# Designing a nanobody against ribonuclease VapC

The target is ribonuclease VapC from an Actinomycetes bacterium, a member of a family known for supplying the toxins of bacterial toxin–antitoxin systems.

Target sequence: MRVYCDANILLKRVLNEPDSADIESRLEQLLLENAELLSSQITQVEVERTMRRVAGMRQPLQVESALGQVTLVDLKEPVFQNAADVPYRYLTALDAIHVATAFTVSADLVLTLDKQMRAACEELGMAVGP

The binder is a nanobody (VHH) of 119 residues, numbered sequentially along the chain rather than by an antibody scheme.

Starting sequence: QVQLVESGGGLVQPGGSLRLSCAASGSIAGATVVGWYRQAPGEQRESVASMFRGGSILYADSVKGRFTISRDNAKNTVALQMNSLKPEDTAVYYCHANFRERGQIVKYWGQGTQVTVSS

Co-folded model of the target and the binder:
Amino acid sequence: MRVYCDANILLKRVLNEPDSADIESRLEQLLLENAELLSSQITQVEVERTMRRVAGMRQPLQVESALGQVTLVDLKEPVFQNAADVPYRYLTALDAIHVATAFTVSADLVLTLDKQMRAACEELGMAVGP
Amino acid sequence: QVQLVESGGGLVQPGGSLRLSCAASGSIAGATVVGWYRQAPGEQRESVASMFRGGSILYADSVKGRFTISRDNAKNTVALQMNSLKPEDTAVYYCHANFRERGQIVKYWGQGTQVTVSS
Repeated sequence: MRVYCDANILLKRVLNEPDSADIESRLEQLLLENAELLSSQITQVEVERTMRRVAGMRQPLQVESALGQVTLVDLKEPVFQNAADVPYRYLTALDAIHVATAFTVSADLVLTLDKQMRAACEELGMAVGP
Repeated sequence: QVQLVESGGGLVQPGGSLRLSCAASGSIAGATVVGWYRQAPGEQRESVASMFRGGSILYADSVKGRFTISRDNAKNTVALQMNSLKPEDTAVYYCHANFRERGQIVKYWGQGTQVTVSS
């Protein structure tokens, strides 16, 4: 089972927010079921920049923890073409990259809290959670 | 409301080609997305190709450059041209169409057609 996680989902592993415990439990359960956790190379940038902004300094250990046991999919030609072709004009370029990456790798499940990304993924026929 | 029927599956040698066709019993012109999924034995169903109403097309990485989706709204058909087939392409292929009804996505599926790529 291939599970695509956006940056905000992975950040719950290192940020103490109201939904962090539930999302961490969900990710842990998926790993126990031998799910492959996937994201984009762009997610490393998003996680790094968010941790830097929140903490006021670089947080390499927290970034490593957020991305633990996650495979980052390379930003290659098929992903770029699919991201450019996603027709939802409300999506930022980053969200379009996430949707396109999930589709390109044939993800079985997409984890996101973004309503617009959820709608795009569902219309493409991917299951969306948490 | 809409029934989808796939055809064109079969047994083919590696490197060969097949063309799948999906006939719809009703109009697909209003579908927000039409496309193809596949499921291999013991695996989860995965997206292969999707075409949006505006003409945008997405392909899974594993098939891009080898597969081409097309549709003919007048004939209510969706096709998948599959070239350079590999044993990993062996699966049941499903046609699908998505509609927005009362603000929700309603998905229609065909019954599937078997594609087997084997030497």

The site on VapC spans the helical stretch from P78 to D85, the loop at V86 and P87, helical F103, and the helix and loop around E123, L124 and G125. In the starting design, the nanobody's CDR2 lies over the surface from N82 to L124, CDR1 and CDR3 converge on E123, and framework residues add contacts around the edges.

None of these binders has been made or tested, so all structures and binding effects are predictions. Each mutant is built from and compared with the current lead, initially the starting design.

## S56F/L58I

Both mutations fall in CDR2. S56 hydrogen-bonds to the backbone of target D85, and L58 nestles against target N82, D85, V86, F103 and L124. In silico, the S56F/L58I mutant's affinity declines relative to the current lead, and the pair is dropped.

Its placement on VapC is too uncertain to assign contacts. Phenylalanine cannot supply serine's hydroxyl, and isoleucine branches closer to the backbone than leucine, so either change could upset the fit.

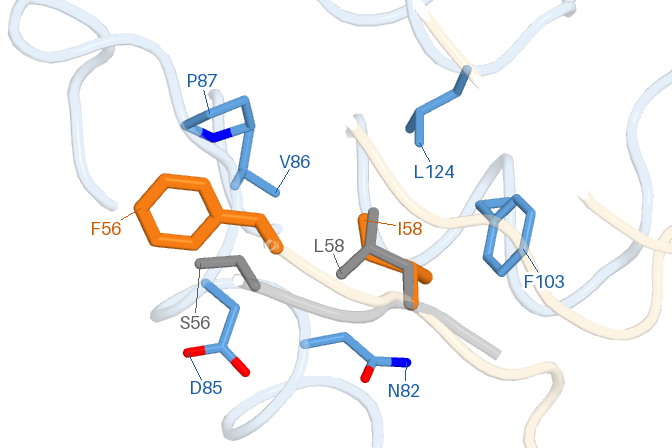
S56F/L58I near target N82, D85, V86, F103 and L124, with old side chains in gray, new ones in orange and target residues in blue. Only one of the repeated predictions is pictured each time, with dashes for its possible hydrogen bonds; the text follows the consensus of the predictions, so the two can differ.

## F52L/L58F/N98R/K107R

In CDR2, F52 rests on target P87, Y88 and L124, beside the surface L58 covers. In CDR3, N98 and K107 hydrogen-bond to the backbones of target E123 and E122, respectively. It would seem that F52L/L58F/N98R/K107R leaves predicted affinity lower, so the lead stands.

No dependable binding mode emerges. Trading leucine and phenylalanine preserves hydrophobicity but moves the bulk, which may spoil the packing. The arginines could also be responsible.

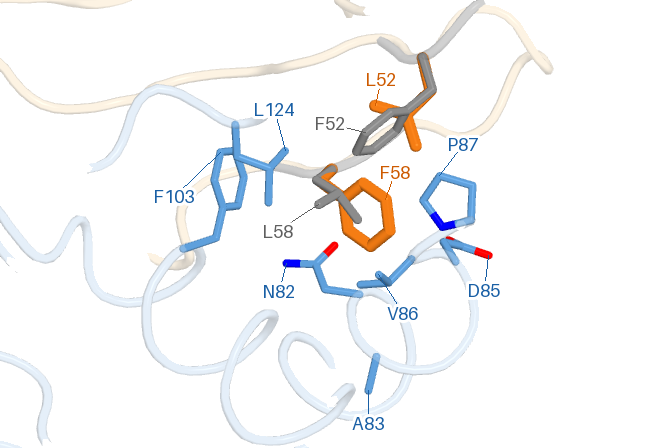
F52L and L58F overlaid on the lead's pose, near target V86, P87, F103 and L124.

## S50K/S56M

S50 in CDR2 sits against target F103, while S56 bonds to the target's D85 backbone. With S50K/S56M, the binder is expected to bind less tightly, and neither mutation is kept.

The mutant cannot be positioned reliably. Lysine may be too long and too charged for the space beside F103, and methionine gives up the hydroxyl at 56.

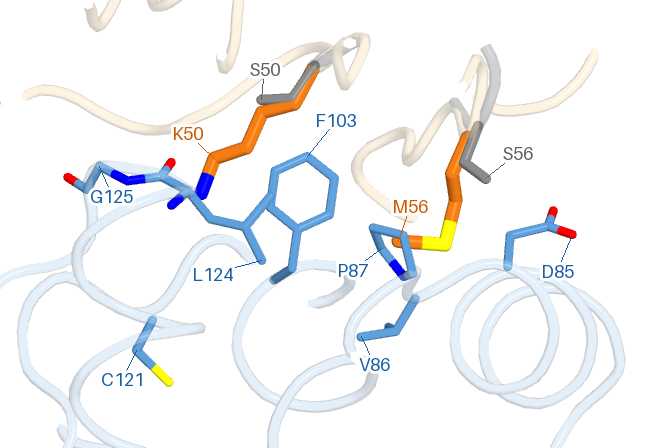
S50K/S56M overlaid on the lead's pose, near target D85, P87, F103 and L124.

## S50N/F52Y

These modest changes affect S50, against target F103, and F52, against target P87, Y88 and L124. The S50N/F52Y mutant's computed affinity falls below that of the current lead, which stays in place.

The geometry of this complex is uncertain. Both mutations add polar bulk next to largely nonpolar surface, where it may find neither room nor hydrogen-bond partners.

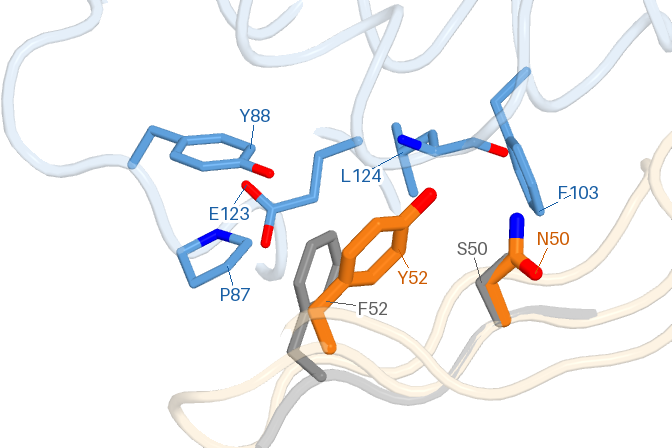
S50N/F52Y overlaid on the lead's pose, near target P87, Y88, F103 and L124.

## H96V/Q104R

Neither H96 nor Q104, both in CDR3, makes a consistent contact with VapC. H96V/Q104R appears to leave modelled affinity higher, and this mutant becomes the current lead.

The new side chains make no lasting contact either, but the interface shifts. Binder Q44 now touches target R2, the backbone of binder R45 hydrogen-bonds to R2, and binder K107 leans on target G125. Binder T32 loses its hydrogen bond to target E123, and binder Y37 lets go of G125. The contacts do not explain the gain, which may come indirectly from how CDR3 is held.

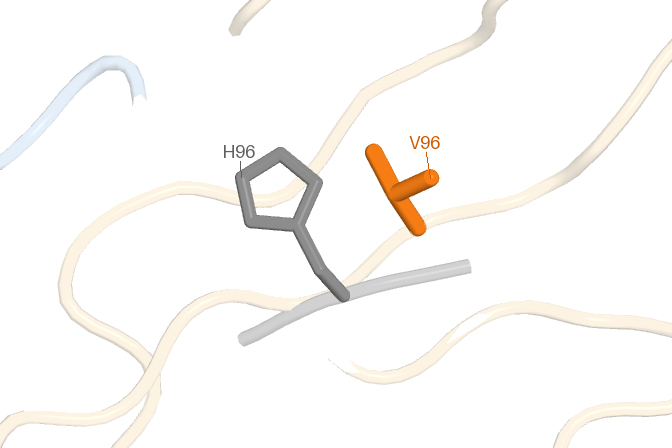
H96V, with no target residue close enough to be drawn.

## F52R/I105E/K107T

F52 covers target P87, Y88 and L124. In CDR3, I105 lies along target E122 and E123, and K107 meets target G125. With F52R/I105E/K107T, the binder is expected to bind more weakly, and the mutations are discarded.

No trustworthy pose is found. Arginine puts a charge on a hydrophobic patch, and glutamate at 105 would face target glutamates, so both are plausible liabilities.

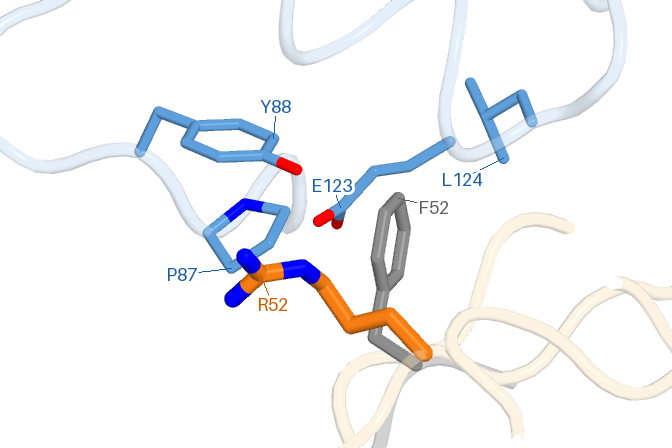
F52R overlaid on the lead's pose, near target P87, Y88, E123 and L124.

## F52E/Y59V

Along with F52 and its patch around target P87, this mutant changes CDR2 residue Y59, whose backbone hydrogen-bonds to target N82. In silico, the F52E/Y59V mutant's affinity drops far below the current lead's, and it goes no further.

Its contacts cannot be assigned. Glutamate is probably a poor substitute for a ring on nonpolar surface, especially near target E123. Valine retains the backbone groups at 59 but might alter their position.

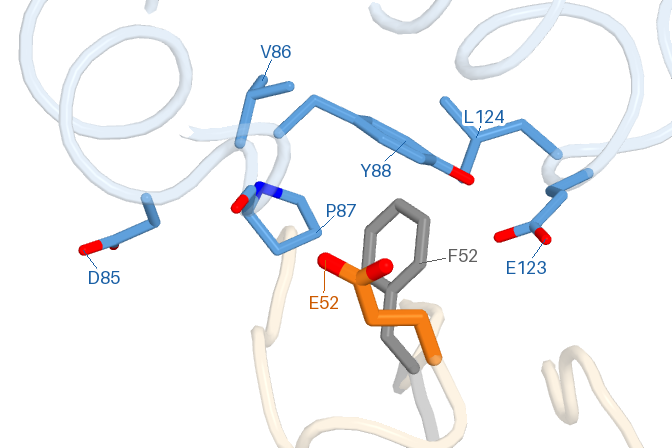
F52E overlaid on the lead's pose, near target P87, Y88, E123 and L124.

## S50G/I105L/K107Q

S50 touches target F103, I105 touches target E122 and E123, and K107 touches target G125. It would seem that S50G/I105L/K107Q leaves predicted affinity much lower, so the lead is unchanged.

The mutant has no well-defined position on VapC. Glycine removes the side chain facing F103 and may loosen the start of CDR2, although its effect cannot be separated from the CDR3 changes.

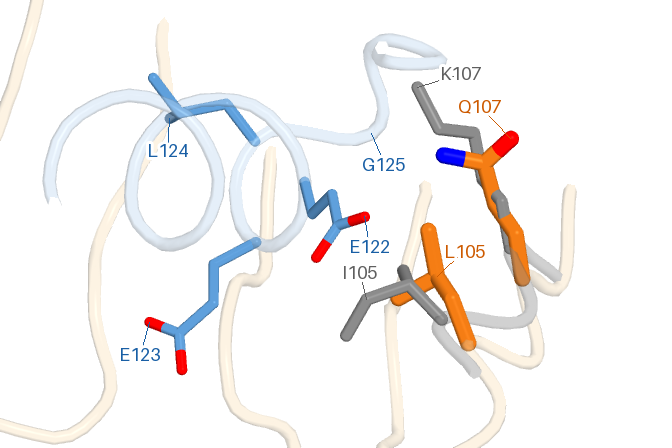
I105L and K107Q overlaid on the lead's pose, near target E122, E123, L124 and G125.

## F52V/I57K

F52 sits on target P87, Y88 and L124, whereas I57 in CDR2 only grazes target D85. With F52V/I57K, the binder is expected to bind far less tightly, and the pair is set aside.

Lysine might seem suited to a nearby aspartate, but the pose is too doubtful to show any pairing. Valine is hydrophobic yet probably too short to cover what phenylalanine does.

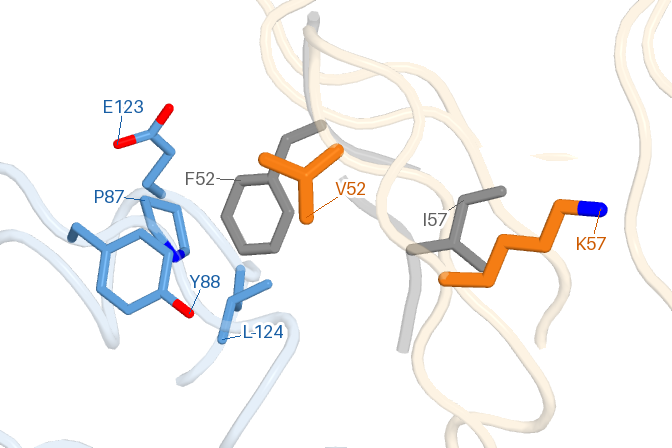
F52V/I57K, shown with target P87, Y88, E123 and L124.

## N98T/I105Y/K107Q

All three mutations are in CDR3. N98 hydrogen-bonds to the backbone of target E123, I105 lies against target E122 and E123, and K107 rests on target G125. In silico, the N98T/I105Y/K107Q mutant's affinity improves greatly, making it the current lead.

T98 keeps the backbone bond and also presses against E123. Y105 extends across target A119 as well as E122 and E123, and Q107 bonds to the E122 backbone while still touching G125. Binder T32 regains its bond to E123, though binder K64 loses hydrogen bonds to target Q81 and N82.

The tyrosine ring may help by covering more of the helix. K107Q also appears in the previous mutant at these positions, so it does not guarantee a gain.

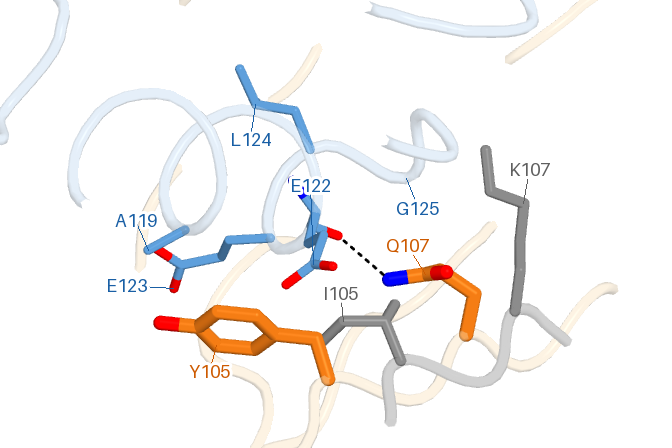
I105Y and K107Q beside target A119, E122, E123 and G125.

## A29S/G30D/V33S/I57A

In CDR1, A29 and G30 have no regular target contact, and V33 rests against target E123. I57 in CDR2 skims target N82 and D85. A29S/G30D/V33S/I57A seems to leave computed affinity higher, and all four mutations carry forward.

S33 hydrogen-bonds to the E123 backbone and touches target L124, while S29, D30 and A57 remain marginal to the interface. Binder T32 shifts its bond to the E123 backbone, binder K64 meets target P78, and binder T98 meets target G125. Binder Y37 loses its bond to L124, and binder F52 leaves target Y88.

A small hydroxyl group suits the exposed backbone at a helix end. V33S is therefore a plausible contributor, but it is never tried alone.

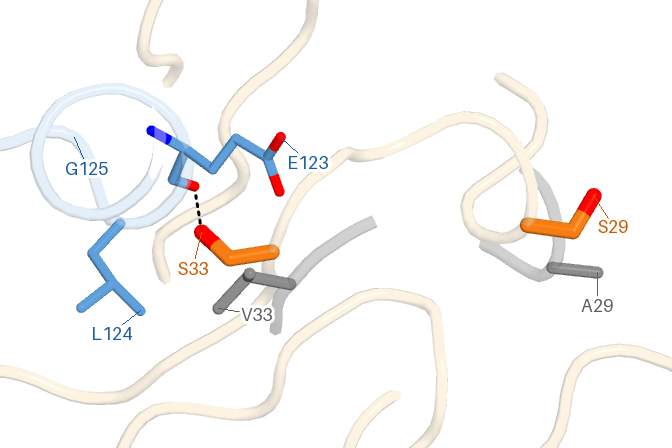
A29S and V33S, shown with target E123, L124 and G125.

## S50P/L58F/Y59E

In CDR2, S50 touches target F103, L58 covers target N82, D85, V86 and F103, and the Y59 backbone bonds to N82. With S50P/L58F/Y59E, the binder is expected to bind much more weakly, and the lead is retained.

The modelled nanobody moves to a different site. P50 meets target A55 and M57, F58 meets target Q59, L61 and Q62, and E59 just brushes M57. This suggests that the altered CDR2 no longer fits its original surface, perhaps because proline constrains the backbone or phenylalanine crowds the interface.

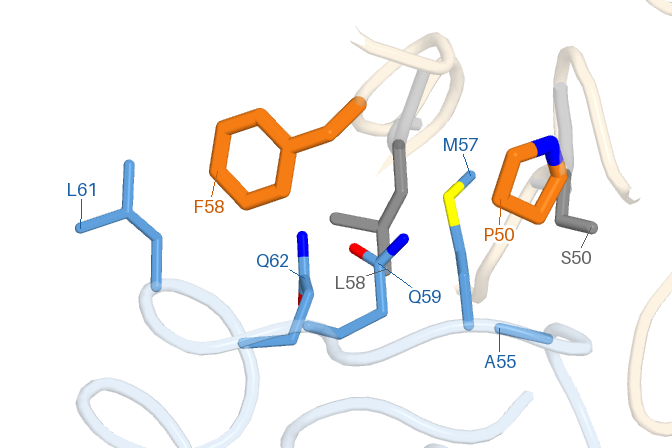
S50P and L58F near target A55, M57, Q59, L61 and Q62, with the old binder overlaid on the new pose.

## T32R/S33R/L58I

T32 and S33 in CDR1 both hydrogen-bond to the backbone of target E123, and L58 occupies the patch around target V86 and F103. The T32R/S33R/L58I mutant's modelled affinity declines steeply relative to the current lead, and it is not kept.

The new contacts look attractive. R32 forms a salt bridge with E123, R33 bonds to the backbones of target E123 and L124, and I58 keeps leucine's partners and adds L124. Binder Y37 bonds to L124, and binder F52 trades E123 for target V86 and Y88, while binder T98 loses target G125.

These contacts do not account for the decline. Confining adjacent arginines may cost more than their bonds return, or isoleucine may fit less well than it appears to.

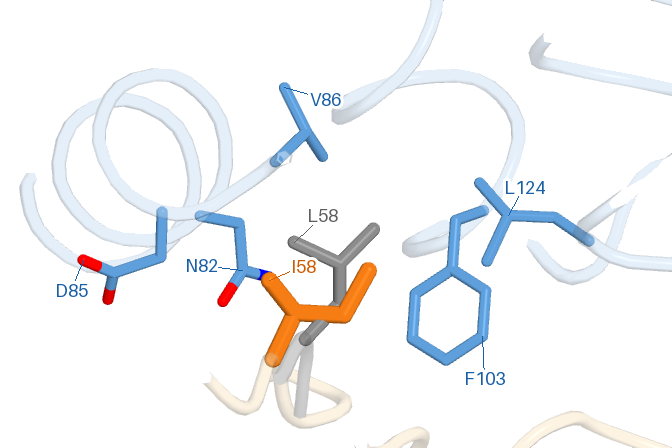
L58I among target N82, D85, V86, F103 and L124.

## L58Y/Y105N

L58 lies on target N82, D85, V86 and F103, and Y105 lies on target E122 and E123. It would seem that L58Y/Y105N leaves predicted affinity far lower, so both are rejected.

The complex has no reliable arrangement. Tyrosine may overfill the space at 58, while asparagine gives up the broad ring surface at 105.

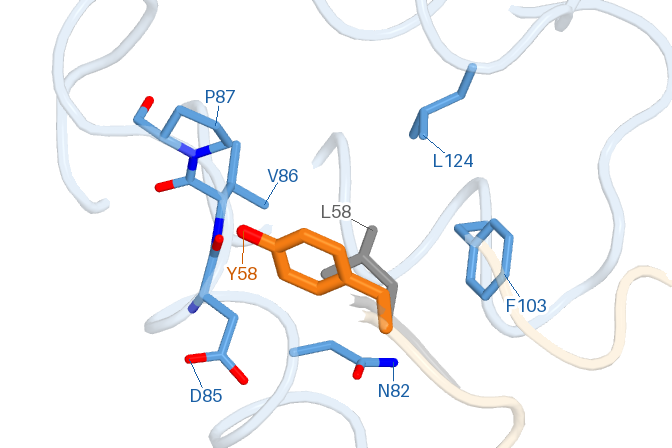
L58Y overlaid on the lead's pose, near target N82, D85, V86, F103 and L124.

## S33P/F52M/Y59I/Q107L

S33 bonds to the backbone of target E123, F52 touches target P87, E123 and L124, the Y59 backbone bonds to target N82, and Q107 meets target G125. With S33P/F52M/Y59I/Q107L, the binder is expected to bind far less tightly, and the lead holds.

The pose is unresolved. Proline cannot donate a hydrogen bond, and flexible methionine lacks phenylalanine's flat face, but no single cause can be identified.

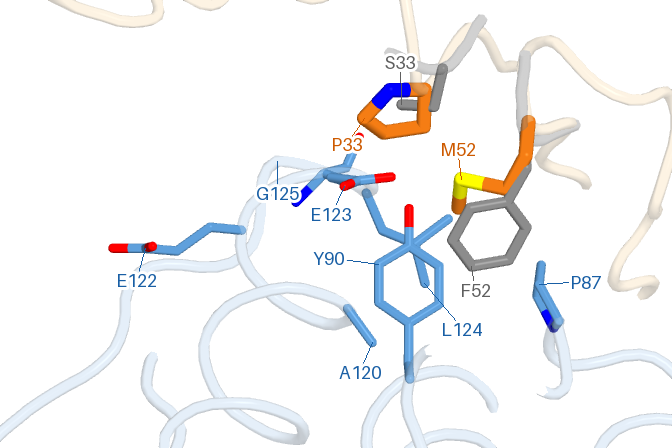
S33P and F52M overlaid on the lead's pose, near target P87, E123 and L124.

## T98N/Q107K

These mutations restore the starting residues at two CDR3 positions, where T98 and Q107 both touch target G125. In silico, the T98N/Q107K mutant's affinity improves over the current lead, and it takes over.

Both side chains still touch G125. N98 adds a hydrogen bond to the backbone of target L124, K107 adds one to the G125 backbone, and binder L58 contacts L124. The longer donors probably reach these carbonyls more easily. The result also points to I105Y as the useful part of N98T/I105Y/K107Q, though CDR1 and CDR2 have changed in between.

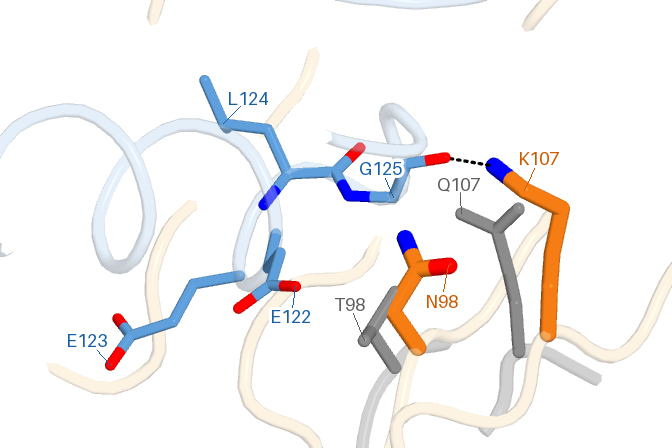
T98N/Q107K beside target E122, E123, L124 and G125.

## The resulting design

The best design overall is the starting nanobody with A29S/G30D/V33S/I57A/H96V/Q104R/I105Y. It is predicted to bind far better than the start, and its interface is modelled with confidence.

Final sequence: QVQLVESGGGLVQPGGSLRLSCAASGSISDATSVGWYRQAPGEQRESVASMFRGGSALYADSVKGRFTISRDNAKNTVALQMNSLKPEDTAVYYCVANFRERGRYVKYWGQGTQVTVSS

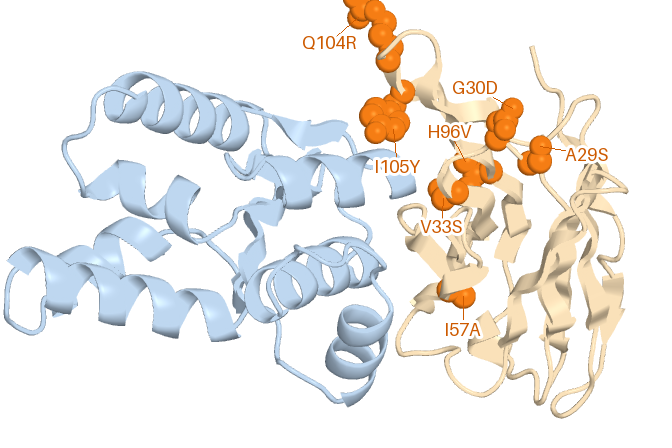
The final complex, with VapC in pale blue, the nanobody in pale orange and side chains that differ from the start as orange spheres.

## What VapC wants from a binder

The predictions favor keeping the CDR2 core: a small serine at 50 against target F103, phenylalanine at 52 over target P87 and L124, and leucine at 58 across target V86, F103 and L124. Binder S56 and the backbone of binder Y59 add hydrogen bonds to target D85 and N82. Every mutant altering one of these five binder positions fares worse, although each carries other changes too.

Around target E122 to G125, the predictions favor neighbors that bond to the backbone: small hydroxyl side chains at binder positions 32 and 33, asparagine at 98 and lysine at 107. A broad tyrosine ring at 105 suits the adjacent helix surface. In the framework, binder Q44 and R45 meet target R2, S47 meets F103 and S106, and D61 and K64 meet P78.

The predictions argue against charge or a smaller side chain at binder position 52, extra bulk at 50, 56 or 58, and an acid at 105. Arginines at 32 and 33 also warrant caution, since a salt bridge to target E123 can accompany much weaker predicted binding.